The target is the CRISPR system Cms protein Csm2 from Chromatiaceae.

Target sequence: MDLSRVRFGANLEAQLFNEVAQRCAKTISESNQRCNKPSQLRRFYDELLMWVAKVEQAPERFAEYRPFILMLNAKAAYAKGRDLVDANFVALLNHCLRQAEDAKTLGQVKLFLEAFLGFYKAERPREN

Starting nanobody, numbered sequentially along the chain: DVQLVESGGGLVQPGGSLRLSCAASGFTVSSQEMSWFRQAPGKEREFIGAIISNSSLQYYADSEKGRFTISRDNSKNTLYLQMNSLRPEDTAVYYCAAIEIEFRRKRQIEMYWGQGTLVTVSS

In silico complex, binder last:
């Protein structure tokens, strides 16, 4: 899976939250129809949202929160071992979370995954 | 009230072993994400590892692979950190933490910390 356009930081590509997110959603929706149900992927986003809220309340405590944010990768790997998500989703999540180095980049990751899930639901619209 | 009390710290020689305990009250250790951190003098608090709620899944920082083991005893409502092959670099105050993740009404994360227990690894 090509993740080279999924980049966060100072200079965001104009299509990051549109074409780039859409292409990731299409690729993952096509990779394994027996896993990656929209509800499974949304669980990771929902937990990330709660960390985003904590970081927004106290950005200076980001270093304290970062290990738990990155632990979402371990939870995704565990879900992959149970055939709930696949290697492409795990790779996307890891690639995004490793770039979340402060409140700003964490917020950009949140916006990207929000856009991704919107497009993902369109790809698998009758699934929970 | 949630309370976490670490114990078992002390002085140990290099190469030795030590088991830390974290006695929990106000919640059940199996129902929360439980973790260990440490903070060496002059350094930031460092994540060691976690045990995920209602599962046997353990997760460790890459730097601690193989020497430290997290476990819990539900009958004693206690979290453990088994430390083997200790080195002077392991000298730190060790903290346990509980992470309560609420998905429904509050949709928030609460973190609870113990007071810490000092481990000194020295000849």
């Amino acid at each position: 899976m090509d993740l080279s356009r999924v980049r966060f930081g100072a200079n965001l590509e104009a299509q990051l939250f549109n074409e780039v997110a859409q292409r990731c959603a299409k690729t993952i929706s096509e990779s394994n129809q027996r896993c990656n149900k929209p509800s499974q992927l949304r669980r990771f986003y929902d937990e990330l949202l709660m960390w985003v809220a904590k970081v927004e309340q106290a950005p200076e405590r980001f270093a304290e929160y970062r290990p738990f944010i990155l632990m979402l990768n371990a939870k995704a790997a565990y879900a992959k071992g149970r055939d709930l998500v696949d290697a492409n989703f795990v790779a996307l999540l890891n690639h995004c979370l490793r770039q979340a180095e402060d409140a700003k980049t964490l917020g950009q990751v949140k916006l990207f995954l929000e856009a991704f899930l919107g497009f993902y639901k369109a790809e698998r619209p009758r699934e929970n | 009230d949630v309370q976490l009390v670490e114990s078992g710290g002390g002085l140990v020689q290099p190469g030795g072993s030590l088991r830390l305990s974290c006695a929990a009250s106000g919640f059940t250790v199996s129902s929360q994400e439980m973790s260990w951190f440490r903070q060496a003098p002059g350094k930031e608090r460092e994540f060691i590892g976690a045990i995920i709620s209602n599962s046997s899944l353990q997760y460790y920082a890459d730097s601690e692979k193989g020497r430290f083991t997290i476990s819990r005893d539900n009958s004693k409502n206690t979290l453990y950190l088994q430390m083997n092959s200790l080195r002077p670099e392991d000298t730190a105050v060790y903290y346990c933490a509980a992470i309560e993740i609420e998905f429904r009404r509050k949709r928030q994360i609460e973190m609870y910390w113990g007071q810490g227990t000092l481990v000194t690894v020295s000849s």

All structures and binding effects described here are computed predictions, not measurements.

The first candidate changes the binder's L to M at position 57 in CDR2 and I to W at position 99 in CDR3. L57 rests against target Y78, and I99 against target W51 and F68. The pair likely disfavors complex formation strongly, so the starting design remains the incumbent. No reliable bound arrangement emerges. Tryptophan may be too bulky beside two aromatic rings, but neither edit is tested alone.

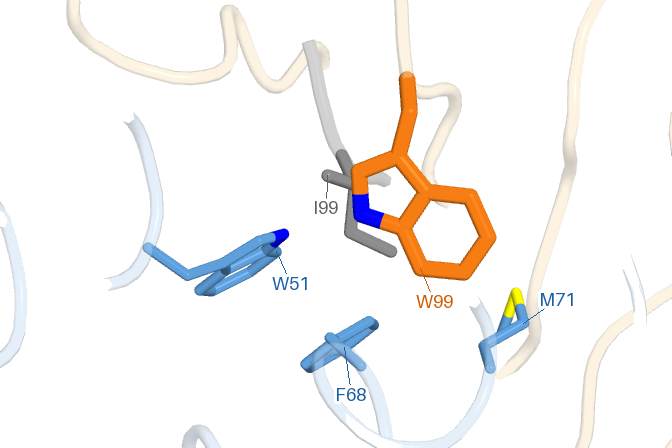
I to W at position 99 is shown with target W51, F68 and M71, the old side chain in gray, the new in orange and target residues in blue. These views use one predicted model apiece and draw its polar contacts as dashes; the discussion ignores those that don't recur across predictions.

Next come Y to R at position 59 in CDR2 and R to Y at position 107 in CDR3. Y59 touches target M71 and A74, while R107 forms a salt bridge with target D46. When these edits are introduced, the predicted complex is far weaker. Its geometry is too uncertain to read, though placing a charge beside nonpolar residues could be costly.

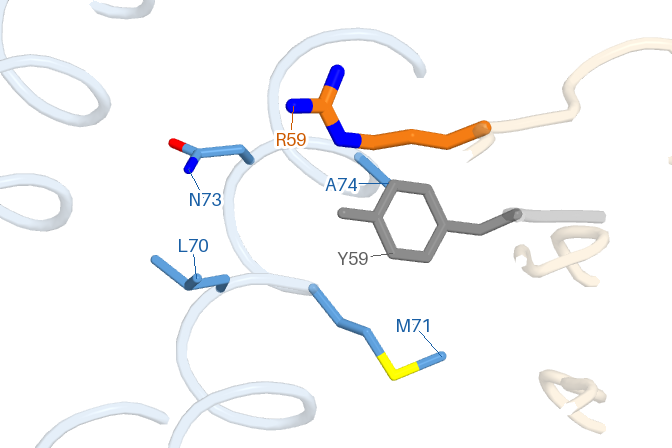
Y to R at position 59 is shown with target L70, M71, N73 and A74.

Another candidate combines Y to D at position 59 with I to L at position 101 in CDR3. Y59 lies against target M71 and A74, and I101 against target E47 and M50. Grafting these edits onto the incumbent is expected to loosen its grip. D59 retains only A74, and L101 merely grazes target E47 and K75. Lost packing against either methionine may explain the decline.

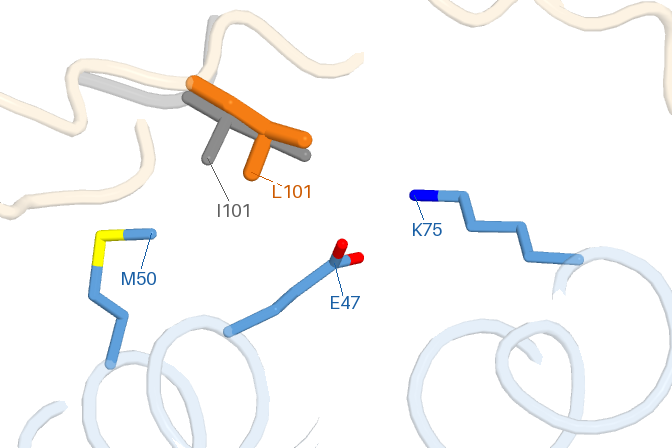
I to L at position 101 is shown with target E47, M50 and K75.

A single edit follows, I to V at position 99, where isoleucine meets target W51 and F68. Carrying valine, the binder is improved in predicted binding and becomes the incumbent. V99 keeps both aromatic partners, while binder E33 gains contact with target M71 and binder S35 with target F68. Removing one carbon may let the neighboring surfaces settle closer together.

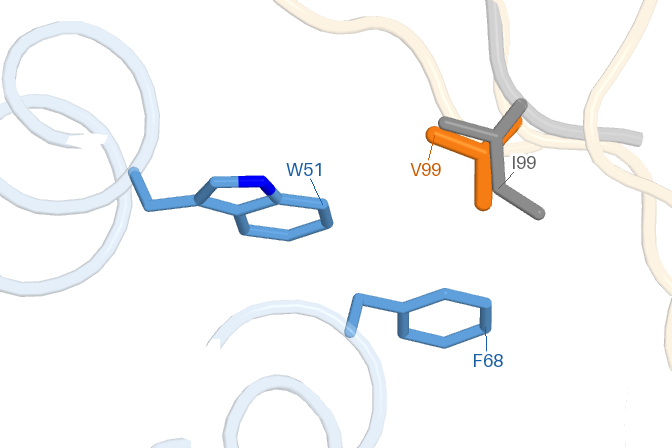
I to V at position 99 is shown with target W51 and F68.

The next edits are S to G at position 55 in CDR2 and I to T at position 109 in CDR3. S55 brushes target Y78, while I109 contacts target M50, W51 and K54 and hydrogen bonds to K54 through its backbone. This variant's computed binding is far weaker than the incumbent's. G55 has no stable contact, and T109 keeps only W51 and the hydrogen bond. Binder E33, I52 and I101 also lose contacts, although L57 reaches target K75. A polar threonine probably suits this hydrophobic patch poorly, and glycine's flexibility may contribute.

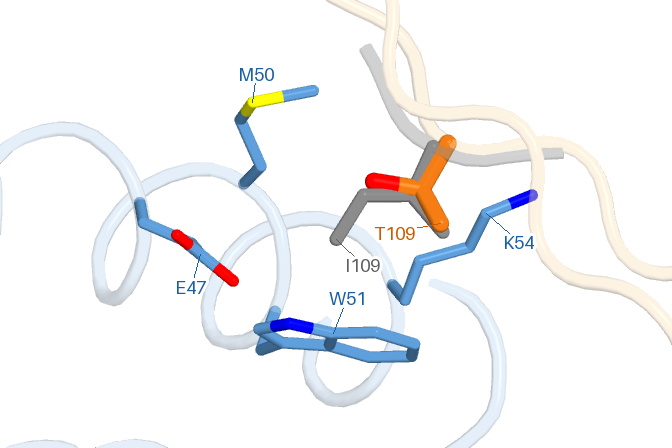
I to T at position 109 is shown with target E47, M50, W51 and K54.

Now S to G at position 35 in CDR1 accompanies Y to N at position 59. S35 touches target F68, and Y59 touches target M71 and A74. This variant's predicted affinity rises above the incumbent's, and both edits are carried forward. G35 hardly reaches F68, and N59 keeps only M71. Binder E33 now meets F68, and binder E110 forms a salt bridge with target K54, which loses its packing against binder I109. The smaller residues may allow a favorable shift, but neither can take the credit alone.

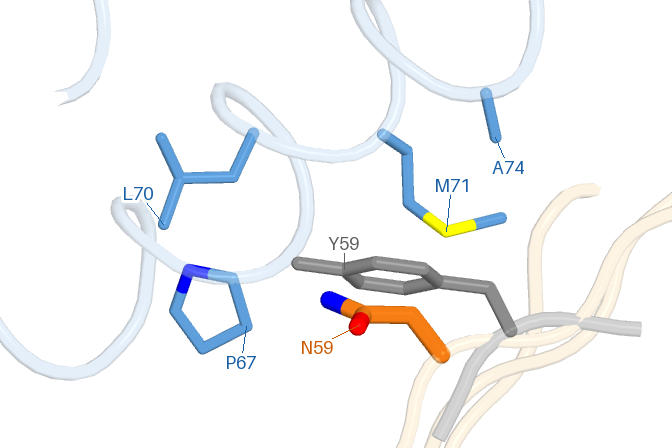
Y to N at position 59 is shown with target P67, L70, M71 and A74.

The following candidate has E to D at position 33 in CDR1 and L to V at position 57. On the target, E33 forms a salt bridge with K75, touches F68 and sits near the like-charged E47, while L57 touches Y78. The edits likely leave complex formation about the same, and the incumbent stays. Both shorter side chains preserve these interactions, which may be why so little changes.

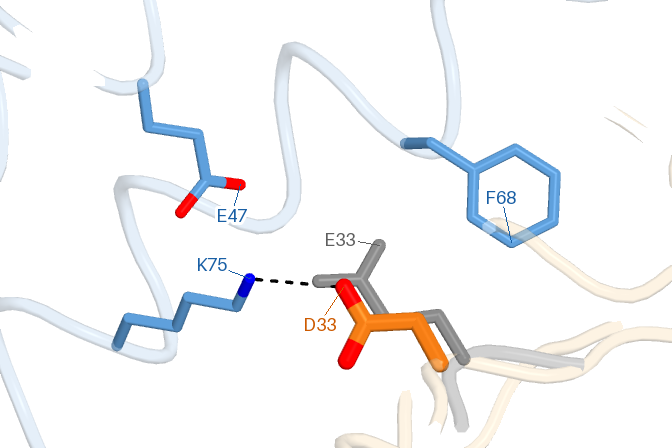
E to D at position 33 is shown with target E47, F68 and K75.

E to D at position 33 is then paired with M to I at position 111 in CDR3. E33 lies by target E47, F68 and K75, and M111 against target Y65 and F68. With these edits, the modelled complex is essentially no different, and neither is kept. D33 retains the salt bridge and trades F68 for target M71, while I111 trades F68 for target W51. The exchanges plausibly balance out.

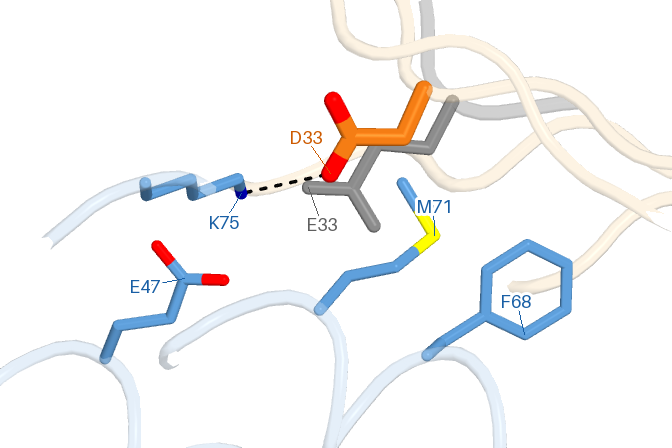
E to D at position 33 is shown with target E47, F68, M71 and K75.

Next are I to Y at position 52 in CDR2 and I to M at position 109. I52 contacts target M71 and K75, while I109 contacts target M50 and W51 and makes a backbone hydrogen bond to target K54. Grafting this pair onto the incumbent is predicted to loosen its grip greatly. Y52 keeps only M71, and M109 touches all three partners but lacks the hydrogen bond. A large ring or a flexible chain may fit less well than compact isoleucine, though the contacts hardly explain so large a drop.

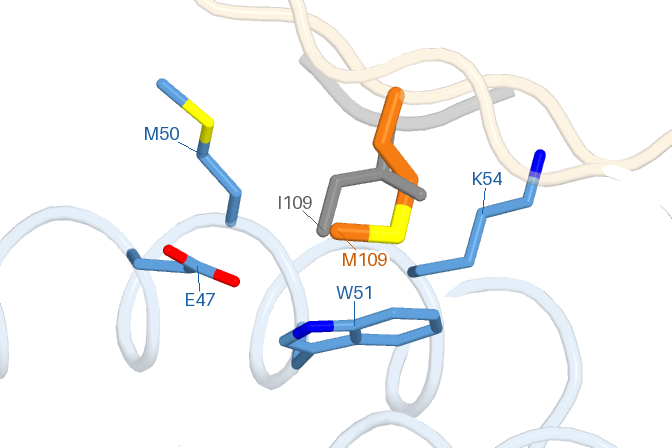
I to M at position 109 is shown with target E47, M50, W51 and K54.

I to N at position 101 alone replaces a side chain lying against target E47 and M50. Carrying asparagine, the binder is impaired in predicted binding relative to the incumbent. N101 only skims E47, and binder F103 loses its contact with that residue. Together with the earlier leucine candidate, this suggests that both isoleucine's nonpolar surface and its shape matter here.

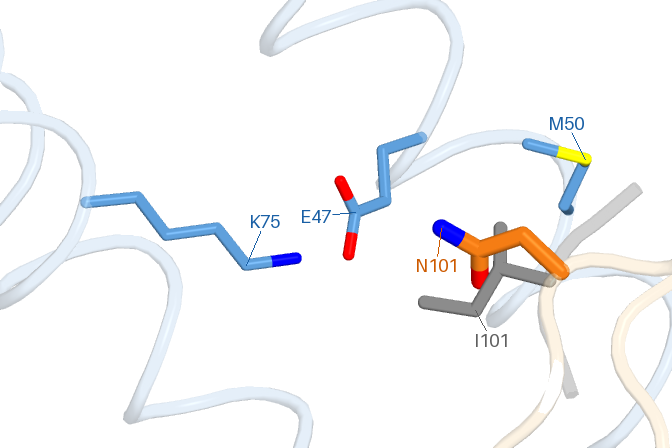
I to N at position 101 is shown with target E47, M50 and K75.

Another candidate joins E to D at position 33 with F to W at position 103 in CDR3. E33 neighbors target E47, F68 and K75, and F103 covers target E47 and M50. This variant's computed binding is stronger than the incumbent's, so it takes over. W103 adds target D46 and D33 adds target M71, although binder I109 loses its hydrogen bond to target K54. Since earlier candidates with D33 change little, the broader ring is the likelier contributor, but no variant isolates it.

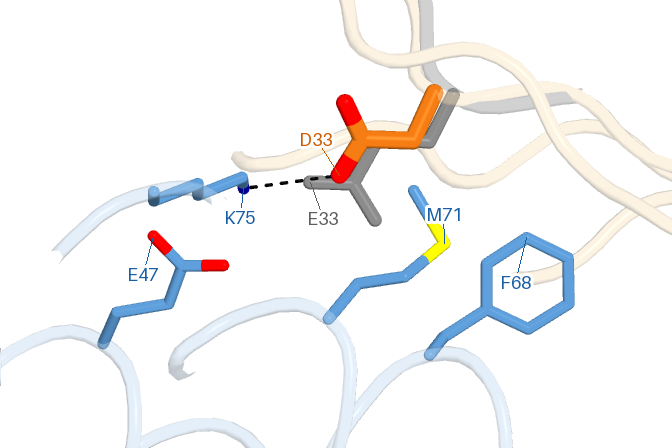
E to D at position 33 is shown with target E47, F68, M71 and K75.

V to A at position 99 now comes with I to H at position 109. V99 touches target W51 and F68, and I109 touches target M50 and W51. The variant's expected affinity sinks far below the incumbent's. A99 keeps both partners, while H109 loses W51 but gains packing and a backbone hydrogen bond with target K54. Binder D33 and W103 lose contacts, and binder R107 loses its salt bridge. An undersized alanine, a polar histidine or both may unsettle the wider interface.

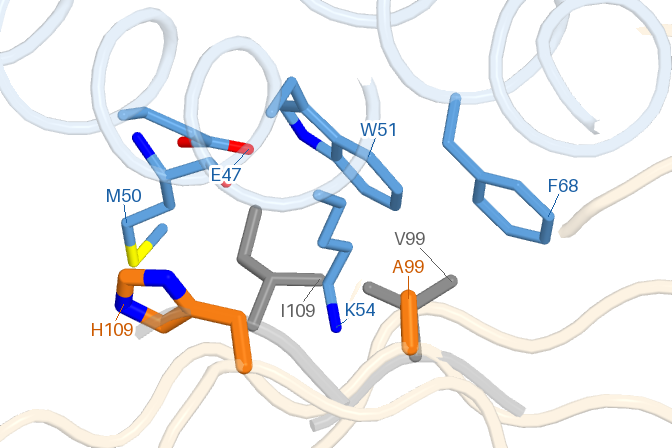
I to H at position 109 and V to A at position 99 are shown with target E47, M50, W51, K54 and F68.

R to M at position 107 edits the residue that pairs with target D46. It likely leaves complex formation largely unaffected and is not kept. M107 lies against target D46 and M50, so new packing may offset the missing salt bridge.

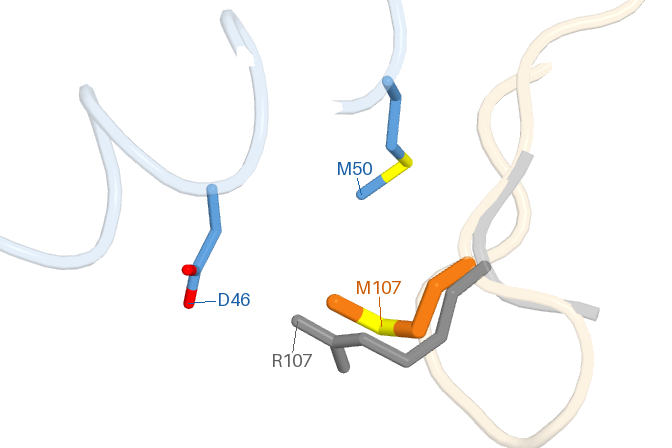
R to M at position 107 is shown with target D46 and M50.

I to V at position 109 shortens a side chain touching target M50 and W51. When it is introduced, the predicted complex is about as tight, and the incumbent stays. V109 holds both partners and adds target K54, suggesting that a smaller branched hydrophobic residue suffices.

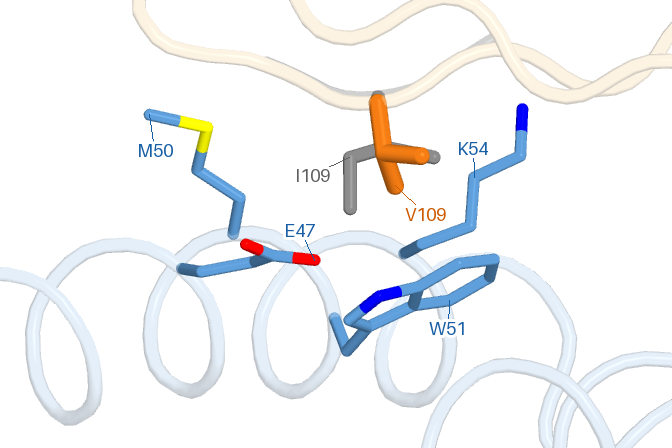
I to V at position 109 is shown with target E47, M50, W51 and K54.

M to I at position 111 is tried alone, where methionine meets target Y65 and F68. Grafting it onto the incumbent leaves the modelled grip about unchanged, and it is not adopted. I111 contacts target W51 and Y65, while binder D33 loses F68. This aromatic patch appears to accept either hydrophobic side chain.

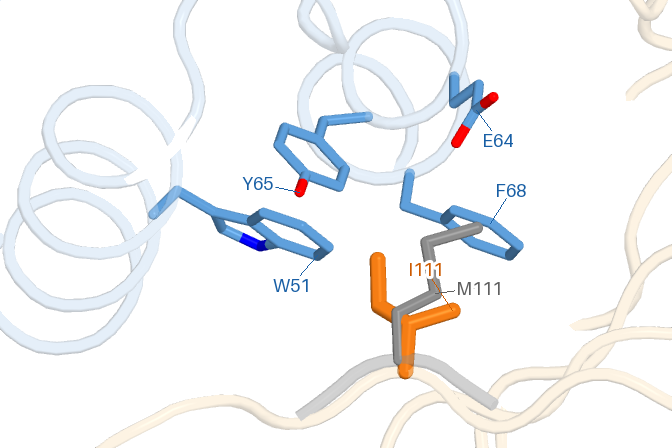
M to I at position 111 is shown with target W51, E64, Y65 and F68.

The best design overall carries E to D at position 33, S to G at position 35, Y to N at position 59, I to V at position 99 and F to W at position 103. It is predicted to bind far better than the starting nanobody, with a confidently modelled interface.

Final sequence: DVQLVESGGGLVQPGGSLRLSCAASGFTVSSQDMGWFRQAPGKEREFIGAIISNSSLQNYADSEKGRFTISRDNSKNTLYLQMNSLRPEDTAVYYCAAVEIEWRRKRQIEMYWGQGTLVTVSS

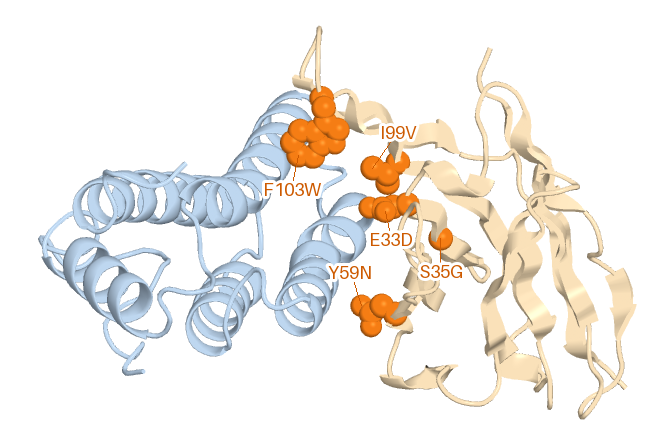
The final complex is shown with the target in pale blue, the binder in pale orange and the side chains that differ from the start as orange spheres.

The predictions favor a binder that covers the target's helical surface around M50, W51, F68 and M71 with closely fitting nonpolar side chains. In CDR3, that means valine at 99, isoleucine at 101, a broad aromatic ring at 103, isoleucine or valine at 109, and methionine or isoleucine at 111. Binder A50, I52 and L57 extend this surface toward target Y78, while framework F37, F47 and W113 cover the region of target E64, P67 and F68. Glycine at 35 and asparagine at 59 are favored as a pair.

Acidic residues at binder positions 33 and 110 complement target K75 and K54, and position 107 accepts either arginine's salt bridge or methionine's packing. The predictions argue against asparagine at 101. Less certainly, because the edits come in pairs, they also disfavor tryptophan or alanine at 99, leucine at 101, polar residues or methionine at 109, tyrosine at 52 and a charge at 59.